The binder covers a mostly helical surface on the electron transfer flavoprotein small subunit from Anaerostipes. It spans a central helix, nearby loops, and the strand and helix at the target's C-terminal end.

Target sequence: MNILVYLKEVPPKEEQVKYQTAEGISDSDKNVLKEALNLRDQEGGGTVTAMVIGPPEAEKTAREALTWGVDRAVLVFKKETGDISHSAKLLAGAIEAEGMFDIILCGRQAIDGDAAHMAAITAFFLKIPLIAYSKKMKVSDKKIFNWCMALEGTERTESSLPALVLSVREDNALRHPNVADIMSAYAESTVIPVSKAEQGKTKKIIKQVREYIPDEAPKNRQMLTGRDEQELAEKLWQLIKEKEAV

Starting minibinder, 92 residues: MIKEIDVDEALEHMRSFYEEAREFVEEEGDDELARELLDLISGGRYPEEIEEVVRGIREGDRETALKALSLVIIAFYRNTGMIRIKSEEELS

Computed backbone of the complex, before any changes:
Amino acid sequence: MNILVYLKEVPPKEEQVKYQTAEGISDSDKNVLKEALNLRDQEGGGTVTAMVIGPPEAEKTAREALTWGVDRAVLVFKKETGDISHSAKLLAGAIEAEGMFDIILCGRQAIDGDAAHMAAITAFFLKIPLIAYSKKMKVSDKKIFNWCMALEGTERTESSLPALVLSVREDNALRHPNVADIMSAYAESTVIPVSKAEQGKTKKIIKQVREYIPDEAPKNRQMLTGRDEQELAEKLWQLIKEKEAV
Amino acid sequence: MIKEIDVDEALEHMRSFYEEAREFVEEEGDDELARELLDLISGGRYPEEIEEVVRGIREGDRETALKALSLVIIAFYRNTGMIRIKSEEELS
Repeated sequence: MNILVYLKEVPPKEEQVKYQTAEGISDSDKNVLKEALNLRDQEGGGTVTAMVIGPPEAEKTAREALTWGVDRAVLVFKKETGDISHSAKLLAGAIEAEGMFDIILCGRQAIDGDAAHMAAITAFFLKIPLIAYSKKMKVSDKKIFNWCMALEGTERTESSLPALVLSVREDNALRHPNVADIMSAYAESTVIPVSKAEQGKTKKIIKQVREYIPDEAPKNRQMLTGRDEQELAEKLWQLIKEKEAV
Repeated sequence: MIKEIDVDEALEHMRSFYEEAREFVEEEGDDELARELLDLISGGRYPEEIEEVVRGIREGDRETALKALSLVIIAFYRNTGMIRIKSEEELS
């Protein structure tokens, strides 16, 4: 079983200082790493490859993933902050360059539209199923089964491999870095490979790409409400018409 | 029960997915690629609306395309857990 884990994009140092983001692998991403490693072990072996998108300083995050026991870590180079579509195309290209994976695994905290958008575009370019909001997965007979959180319950899905899974599982078995993996990760001979491949070449990300402000969004969030999807869609459409947005 | 979504987030996703679909249809001449993208994000739902998005872009009818895309985006939100559920008491 060959599993790829996508870790959250690492912003340039300027943005890290501006938003006071911690360096290294987030707690959410650590859960995804644990999930991948446990699945590899349960399936009788295979590989776990971690990928990190970012500028050269993101090498530190890729190297940290090695301390968790992943078999390989790759830096997907992205020079400048851009939109999510550009990041997804870079990721898809890097995945194809690395080879065949059975499962591509991404973490998702509660409500995180950027993670969902990233996952959708990546799965699209790879031409594989997207399985979102999964809290449990099981592999059998070249198929993947997921128990996905739905509006009023759990939806069980069945899909072929390969597949991209956006996971919200939180109860993974305890794992921690061990000394051998730490020593190997930081050995002088251990080099983090760099990928620059793109899928379907996006022309470019415009300077109009807005600065993403994750948890510090404006306090005046506007919400739409409705009793069903049709009503929500109609209200969204009316709002677009009134504001001439999009 | 009442379903709730974030407006600014939804508009951003509308813009991004519309532009990607528009590039496939208008710049690359590949309507099928646009359909594949929209089908993926909708989870296979609303095939008629997907066709309306593609056709609207092809024919330069932006209003028809955006109206249909609104439902596709709501399906995307359903599939990815971005629809919140609230009781009517919470909204009073």

Every structure and outcome here comes from computation, and no affinity has been measured. Each mutant is compared with the baseline, the best design so far, and its swaps carry forward only where stated.

## Leucine at 17

With leucine in place of the binder's Phe17, predicted affinity is much lower. Phe17, in the first helix, rests against target His117 and Ile121. The mutant yields no reliable model of the complex, but leucine may be too small to cover the same surface.

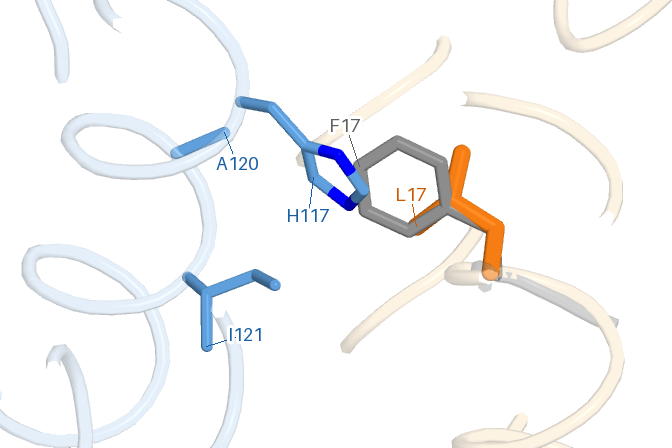
Leucine in place of Phe17, with the old side chain gray, the new one orange, and target His117, Ala120 and Ile121 blue. These views use one predicted model apiece and draw its polar contacts as dashes; the text goes by what most predictions agree on, which may be fewer bonds.

## Proline at 6, isoleucine at 7

Proline in place of Asp6 and isoleucine in place of Val7 leave predicted affinity about the same. Proline, on the binder's strand, trades a salt bridge with target Arg221 for packing against it. Isoleucine preserves valine's contacts, including a backbone hydrogen bond to target Gln222. The baseline stands.

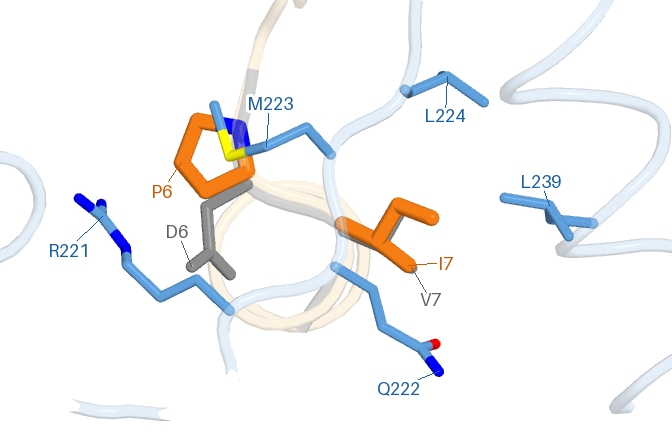
Proline and isoleucine in place of Asp6 and Val7, beside target Arg221 through Leu224 and Leu239.

## Methionine at 40

Methionine in place of Leu40 makes little difference to predicted affinity. From the second helix, leucine touches target Ala120, Ala123, Phe124 and Leu130, while methionine retains only Phe124. The contacts don't explain why that loss is tolerated.

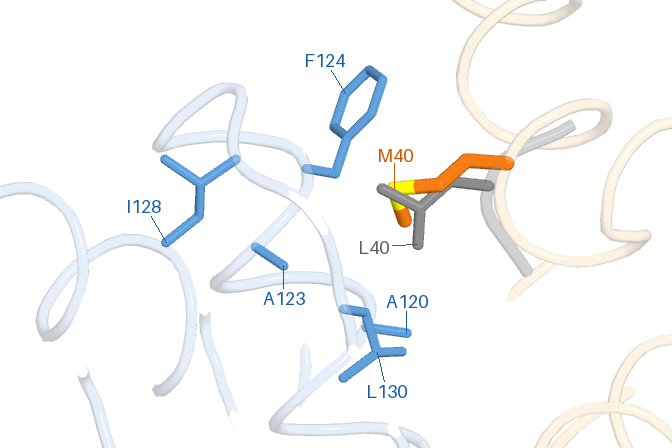
Methionine in place of Leu40, near target Ala120, Ala123, Phe124 and Leu130.

## Phenylalanine at 10, glutamine at 79

Phenylalanine in place of Ala10, with glutamine in place of Asn79, is expected to reduce affinity sharply. Ala10 sits against target Leu236, whereas Asn79 only grazes target Ala132 and Tyr133. A ring could crowd the space a methyl group occupied, but the mutant's placement is uncertain and neither swap is tested alone.

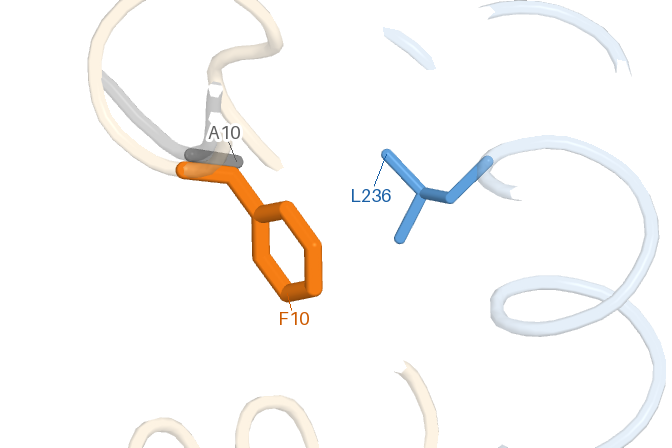
Phenylalanine in place of Ala10, beside target Leu236.

## Aspartate at 20, phenylalanine at 33

Predicted affinity is lower with aspartate in place of Glu20 and phenylalanine in place of Leu33. Aspartate hydrogen-bonds to target Ser85, which glutamate only brushed, and phenylalanine adds target Phe125 to leucine's contact with Phe124. Binder Leu40 loses target Leu130, but these mixed changes offer no clear explanation.

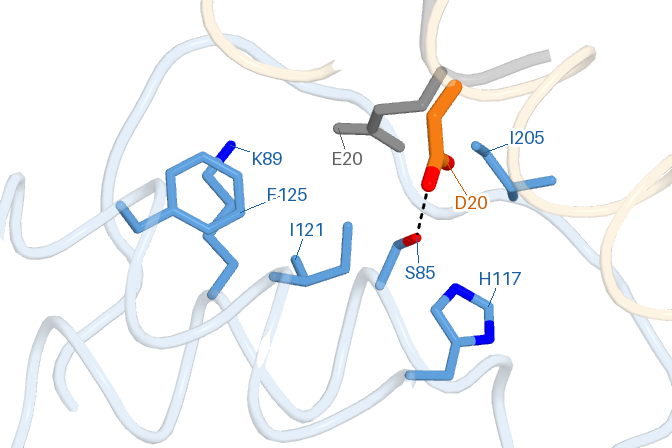
Aspartate in place of Glu20, near target Ser85, Lys89 and Phe125.

## Alanine at 74

Alanine in place of Ile74 brings a large drop in predicted affinity. Ile74 extends from the binder's fourth helix to target Glu229, Leu232 and Ala233. The mutant cannot be placed reliably, though trimming this branched side chain probably leaves a gap between the helices.

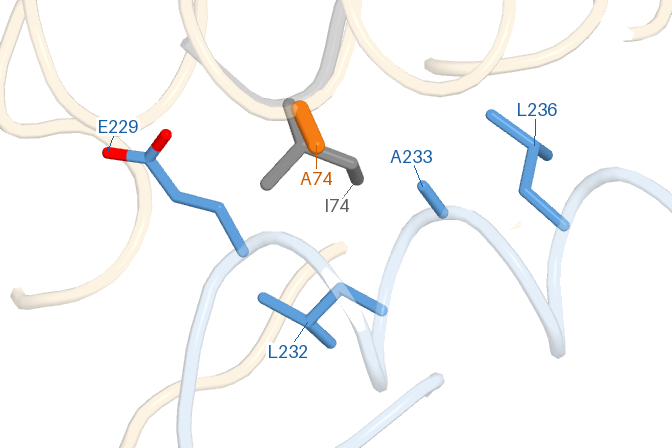
Alanine in place of Ile74, facing target Glu229, Leu232, Ala233 and Leu236.

## Leucine at 76

Leucine in place of Phe76 is expected to reduce affinity greatly. The ring, also on the fourth helix, lies over target Ala116 and Ala120. Small alanines leave a shallow surface that a flat ring may cover better than leucine, although there is no dependable mutant structure to check.

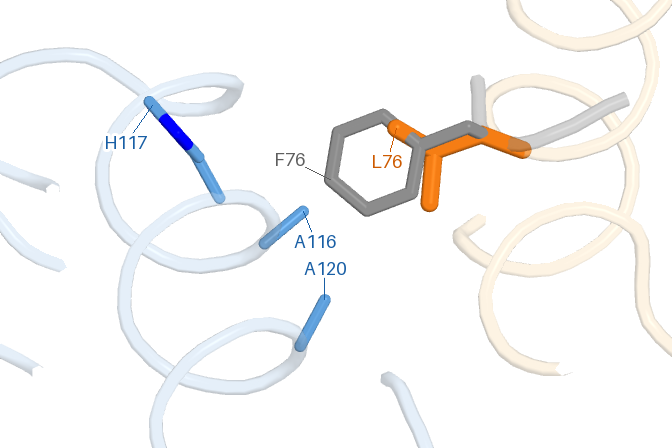
Leucine in place of Phe76, near target Ala116, His117 and Ala120.

## Isoleucine at 37

For isoleucine in place of Leu37, predicted affinity is far lower. Leu37 meets target Phe124, and the mutant's contacts are uncertain. The side chains are equal in size, so shape is the likely issue: isoleucine branches nearer the backbone and may fit this helix position poorly.

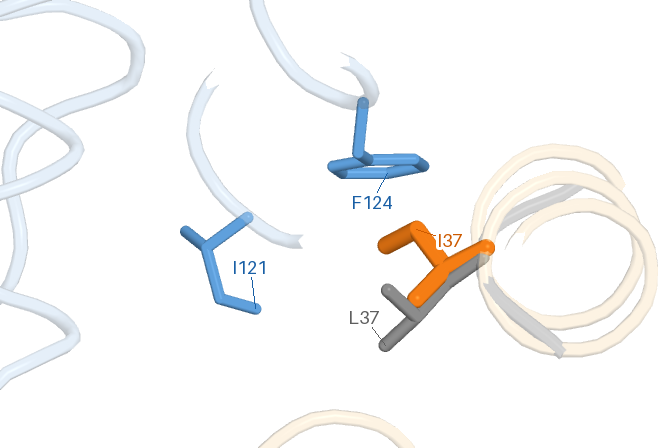
Isoleucine in place of Leu37, overlaid on the baseline's pose with target Ile121 and Phe124.

## Histidine at 9

Histidine in place of Glu9 is expected to enhance affinity, and it joins the baseline. This loop residue exchanges a hydrogen bond to the backbone of target Gly113 for packing against Asp112, while binder His13 gains a hydrogen bond to target Asp114. Removing a negative charge beside these aspartates plausibly eases repulsion.

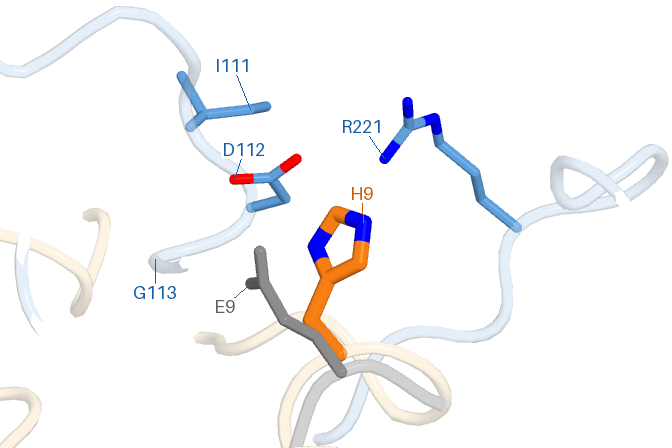
Histidine in place of Glu9, near target Ile111, Asp112, Gly113 and Arg221.

## Proline at 6, phenylalanine at 40

With proline in place of Asp6 and phenylalanine in place of Leu40, predicted affinity is higher, and both swaps carry forward. The ring keeps target Ala120 and Phe124 and trades Leu130 for Ala123. Proline again lies against target Arg221, whose salt bridge passes to binder Asp8. Fuller coverage of the hydrophobic patch may help, but the credit cannot be assigned to either swap.

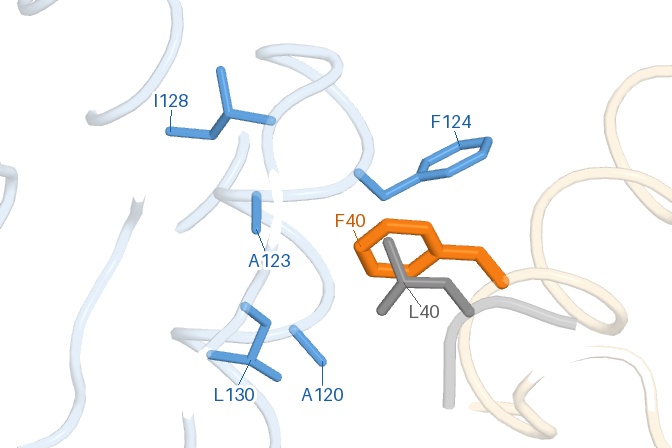
Phenylalanine in place of Leu40, near target Ala120, Ala123, Phe124 and Leu130.

## Phenylalanine at 27, valine at 41

Together, phenylalanine in place of Glu27 and valine in place of Ile41 give much lower predicted affinity. Neither original residue touches the target consistently. The new ring reaches target Lys203, while valine stays out of contact. The interface doesn't account for the drop, which might arise within the binder's own fold.

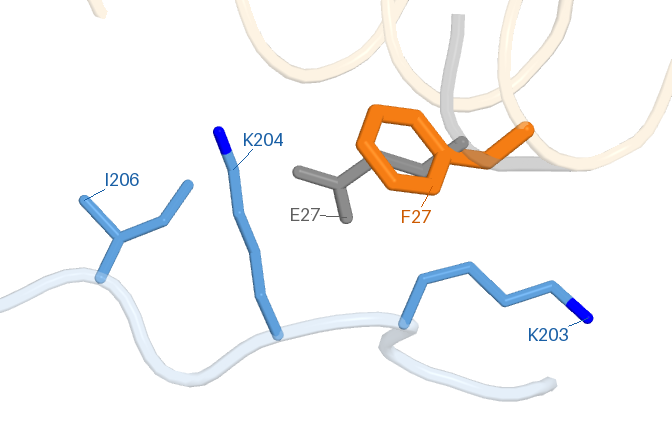
Phenylalanine in place of Glu27, near target Lys203, Lys204 and Ile206.

## Arginine at 23

Predicted affinity falls steeply with arginine in place of Glu23. The glutamate, on the first helix, forms a salt bridge with target Lys89, whereas arginine hydrogen-bonds to the backbone of target Lys204. That bond probably cannot offset losing the bridge and putting positive charge among lysines.

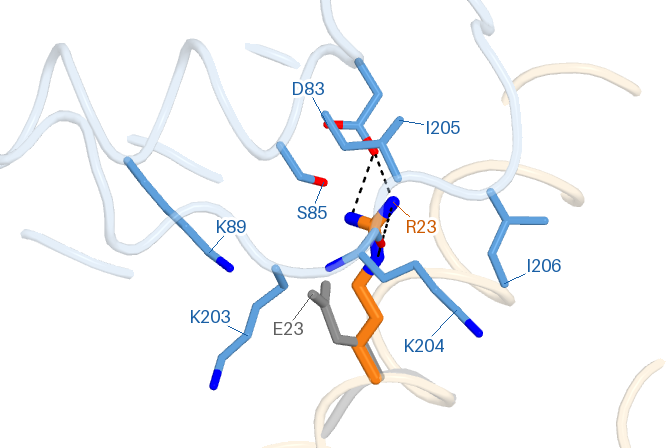
Arginine in place of Glu23, near target Lys89, Lys203 and Lys204.

## Tyrosine at 40

Tyrosine in place of Phe40 is expected to reduce affinity. It retains phenylalanine's packing and adds hydrogen bonds to the backbone of target Ile128 and Leu130. These may not repay the cost of stripping water from the hydroxyl and fitting it into a hydrophobic site.

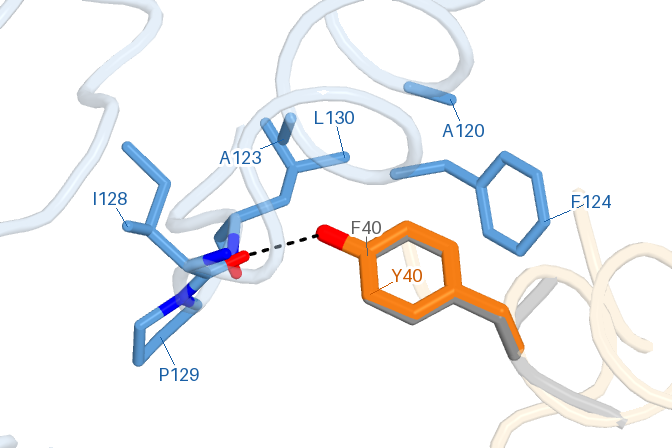
Tyrosine in place of Phe40, near target Phe124, Ile128 and Leu130.

## Glutamate at 76

The mutant with glutamate in place of Phe76 has far lower predicted affinity. Packing against target Ala116 and Ala120 disappears, leaving a glancing touch on His117. Charge suits this nonpolar patch poorly, and since uncharged leucine also fares badly, the ring itself seems to matter.

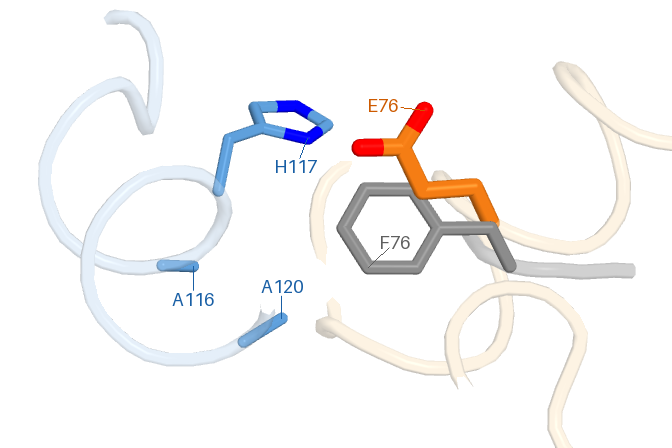
Glutamate in place of Phe76, near target Ala116, His117 and Ala120.

## Tryptophan at 40

Tryptophan in place of Phe40 lowers predicted affinity substantially. It still touches target Ala123 and Phe124 and reaches Ile128, but now hydrogen-bonds to the backbone of Ala120 instead of packing there. Alongside tyrosine, this suggests a limit on size or polarity at this site.

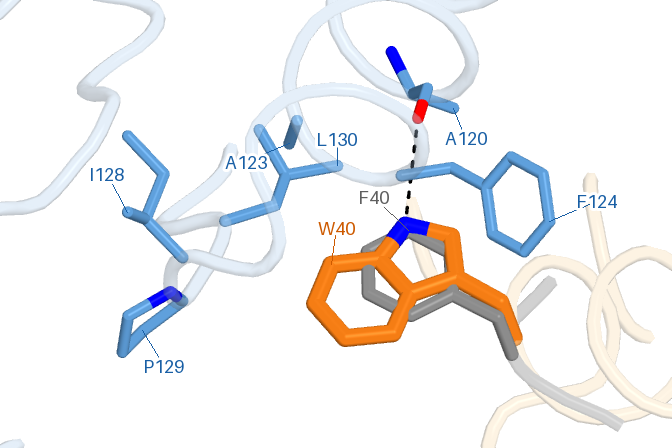
Tryptophan in place of Phe40, near target Ala120, Ala123, Phe124 and Ile128.

## Phenylalanine at 85

With phenylalanine in place of Ile85, predicted affinity is lower. Either side chain meets target Leu151 from the binder's C-terminal loop, so the added bulk finds no new partner. The contacts give no clear reason for the decline.

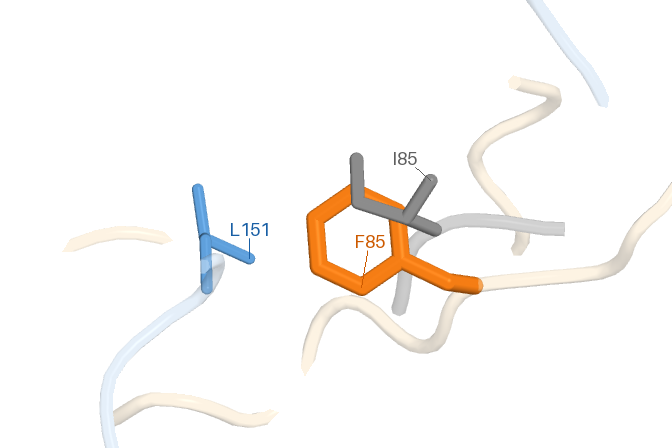
Phenylalanine in place of Ile85, beside target Leu151.

## Leucine at 3

Leucine in place of Lys3 gives higher predicted affinity and enters the baseline. This strand position keeps its backbone hydrogen bond to target Gly226, and its side chain now lies against target Asp228 and Leu232. Leucine probably reinforces the strand pairing with hydrophobic packing.

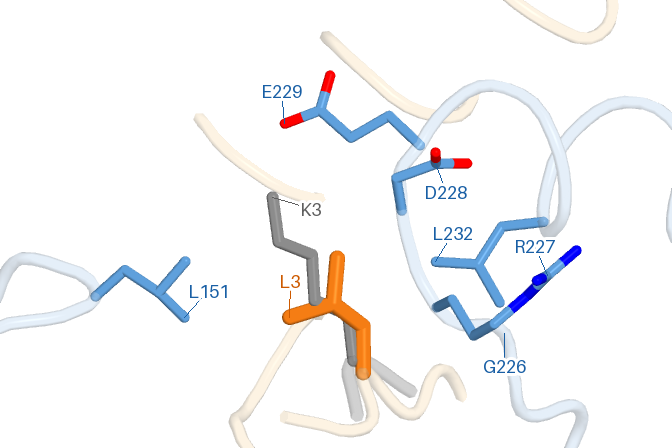
Leucine in place of Lys3, near target Gly226, Asp228 and Leu232.

## What the predictions favor

The best design carries Leu3, Pro6, His9 and Phe40, and its predicted affinity is far higher than the starting design's.

Final sequence: MILEIPVDHALEHMRSFYEEAREFVEEEGDDELARELLDFISGGRYPEEIEEVVRGIREGDRETALKALSLVIIAFYRNTGMIRIKSEEELS

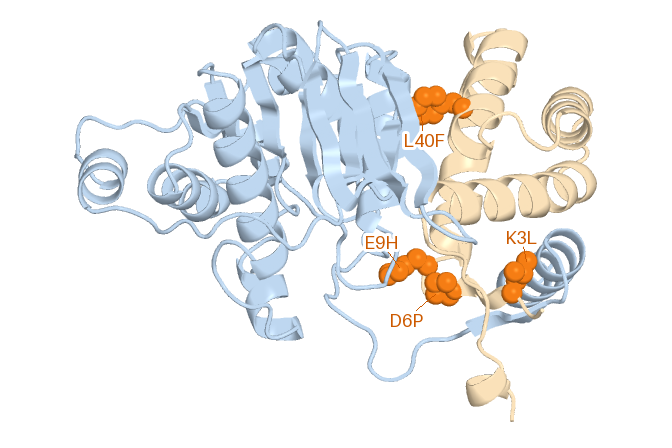
The final complex, with the target pale blue, the binder pale orange and side chains that differ from the start as orange spheres.

Along the target's central helix, the predictions favor closely fitted hydrophobic side chains: phenylalanine at binder positions 17 and 76, and leucine at 37. Position 40 accepts leucine or methionine, and holds phenylalanine in the best design, where it arrives together with Pro6.

At the target's C-terminal end, the models retain backbone pairing with the binder's strand and favor leucine at binder position 3 and isoleucine at 74, both against target Leu232. Around the edges, they prefer histidine to glutamate at 9, beside the target's acidic loop, and glutamate at 23, opposite target Lys89.

The predictions argue against shrinking binder residues 17, 74 or 76, moving the branch point at 37, reversing the charge at 23, or putting phenylalanine at 85. They also disfavor tyrosine and tryptophan at 40, despite the extra hydrogen bonds those rings make.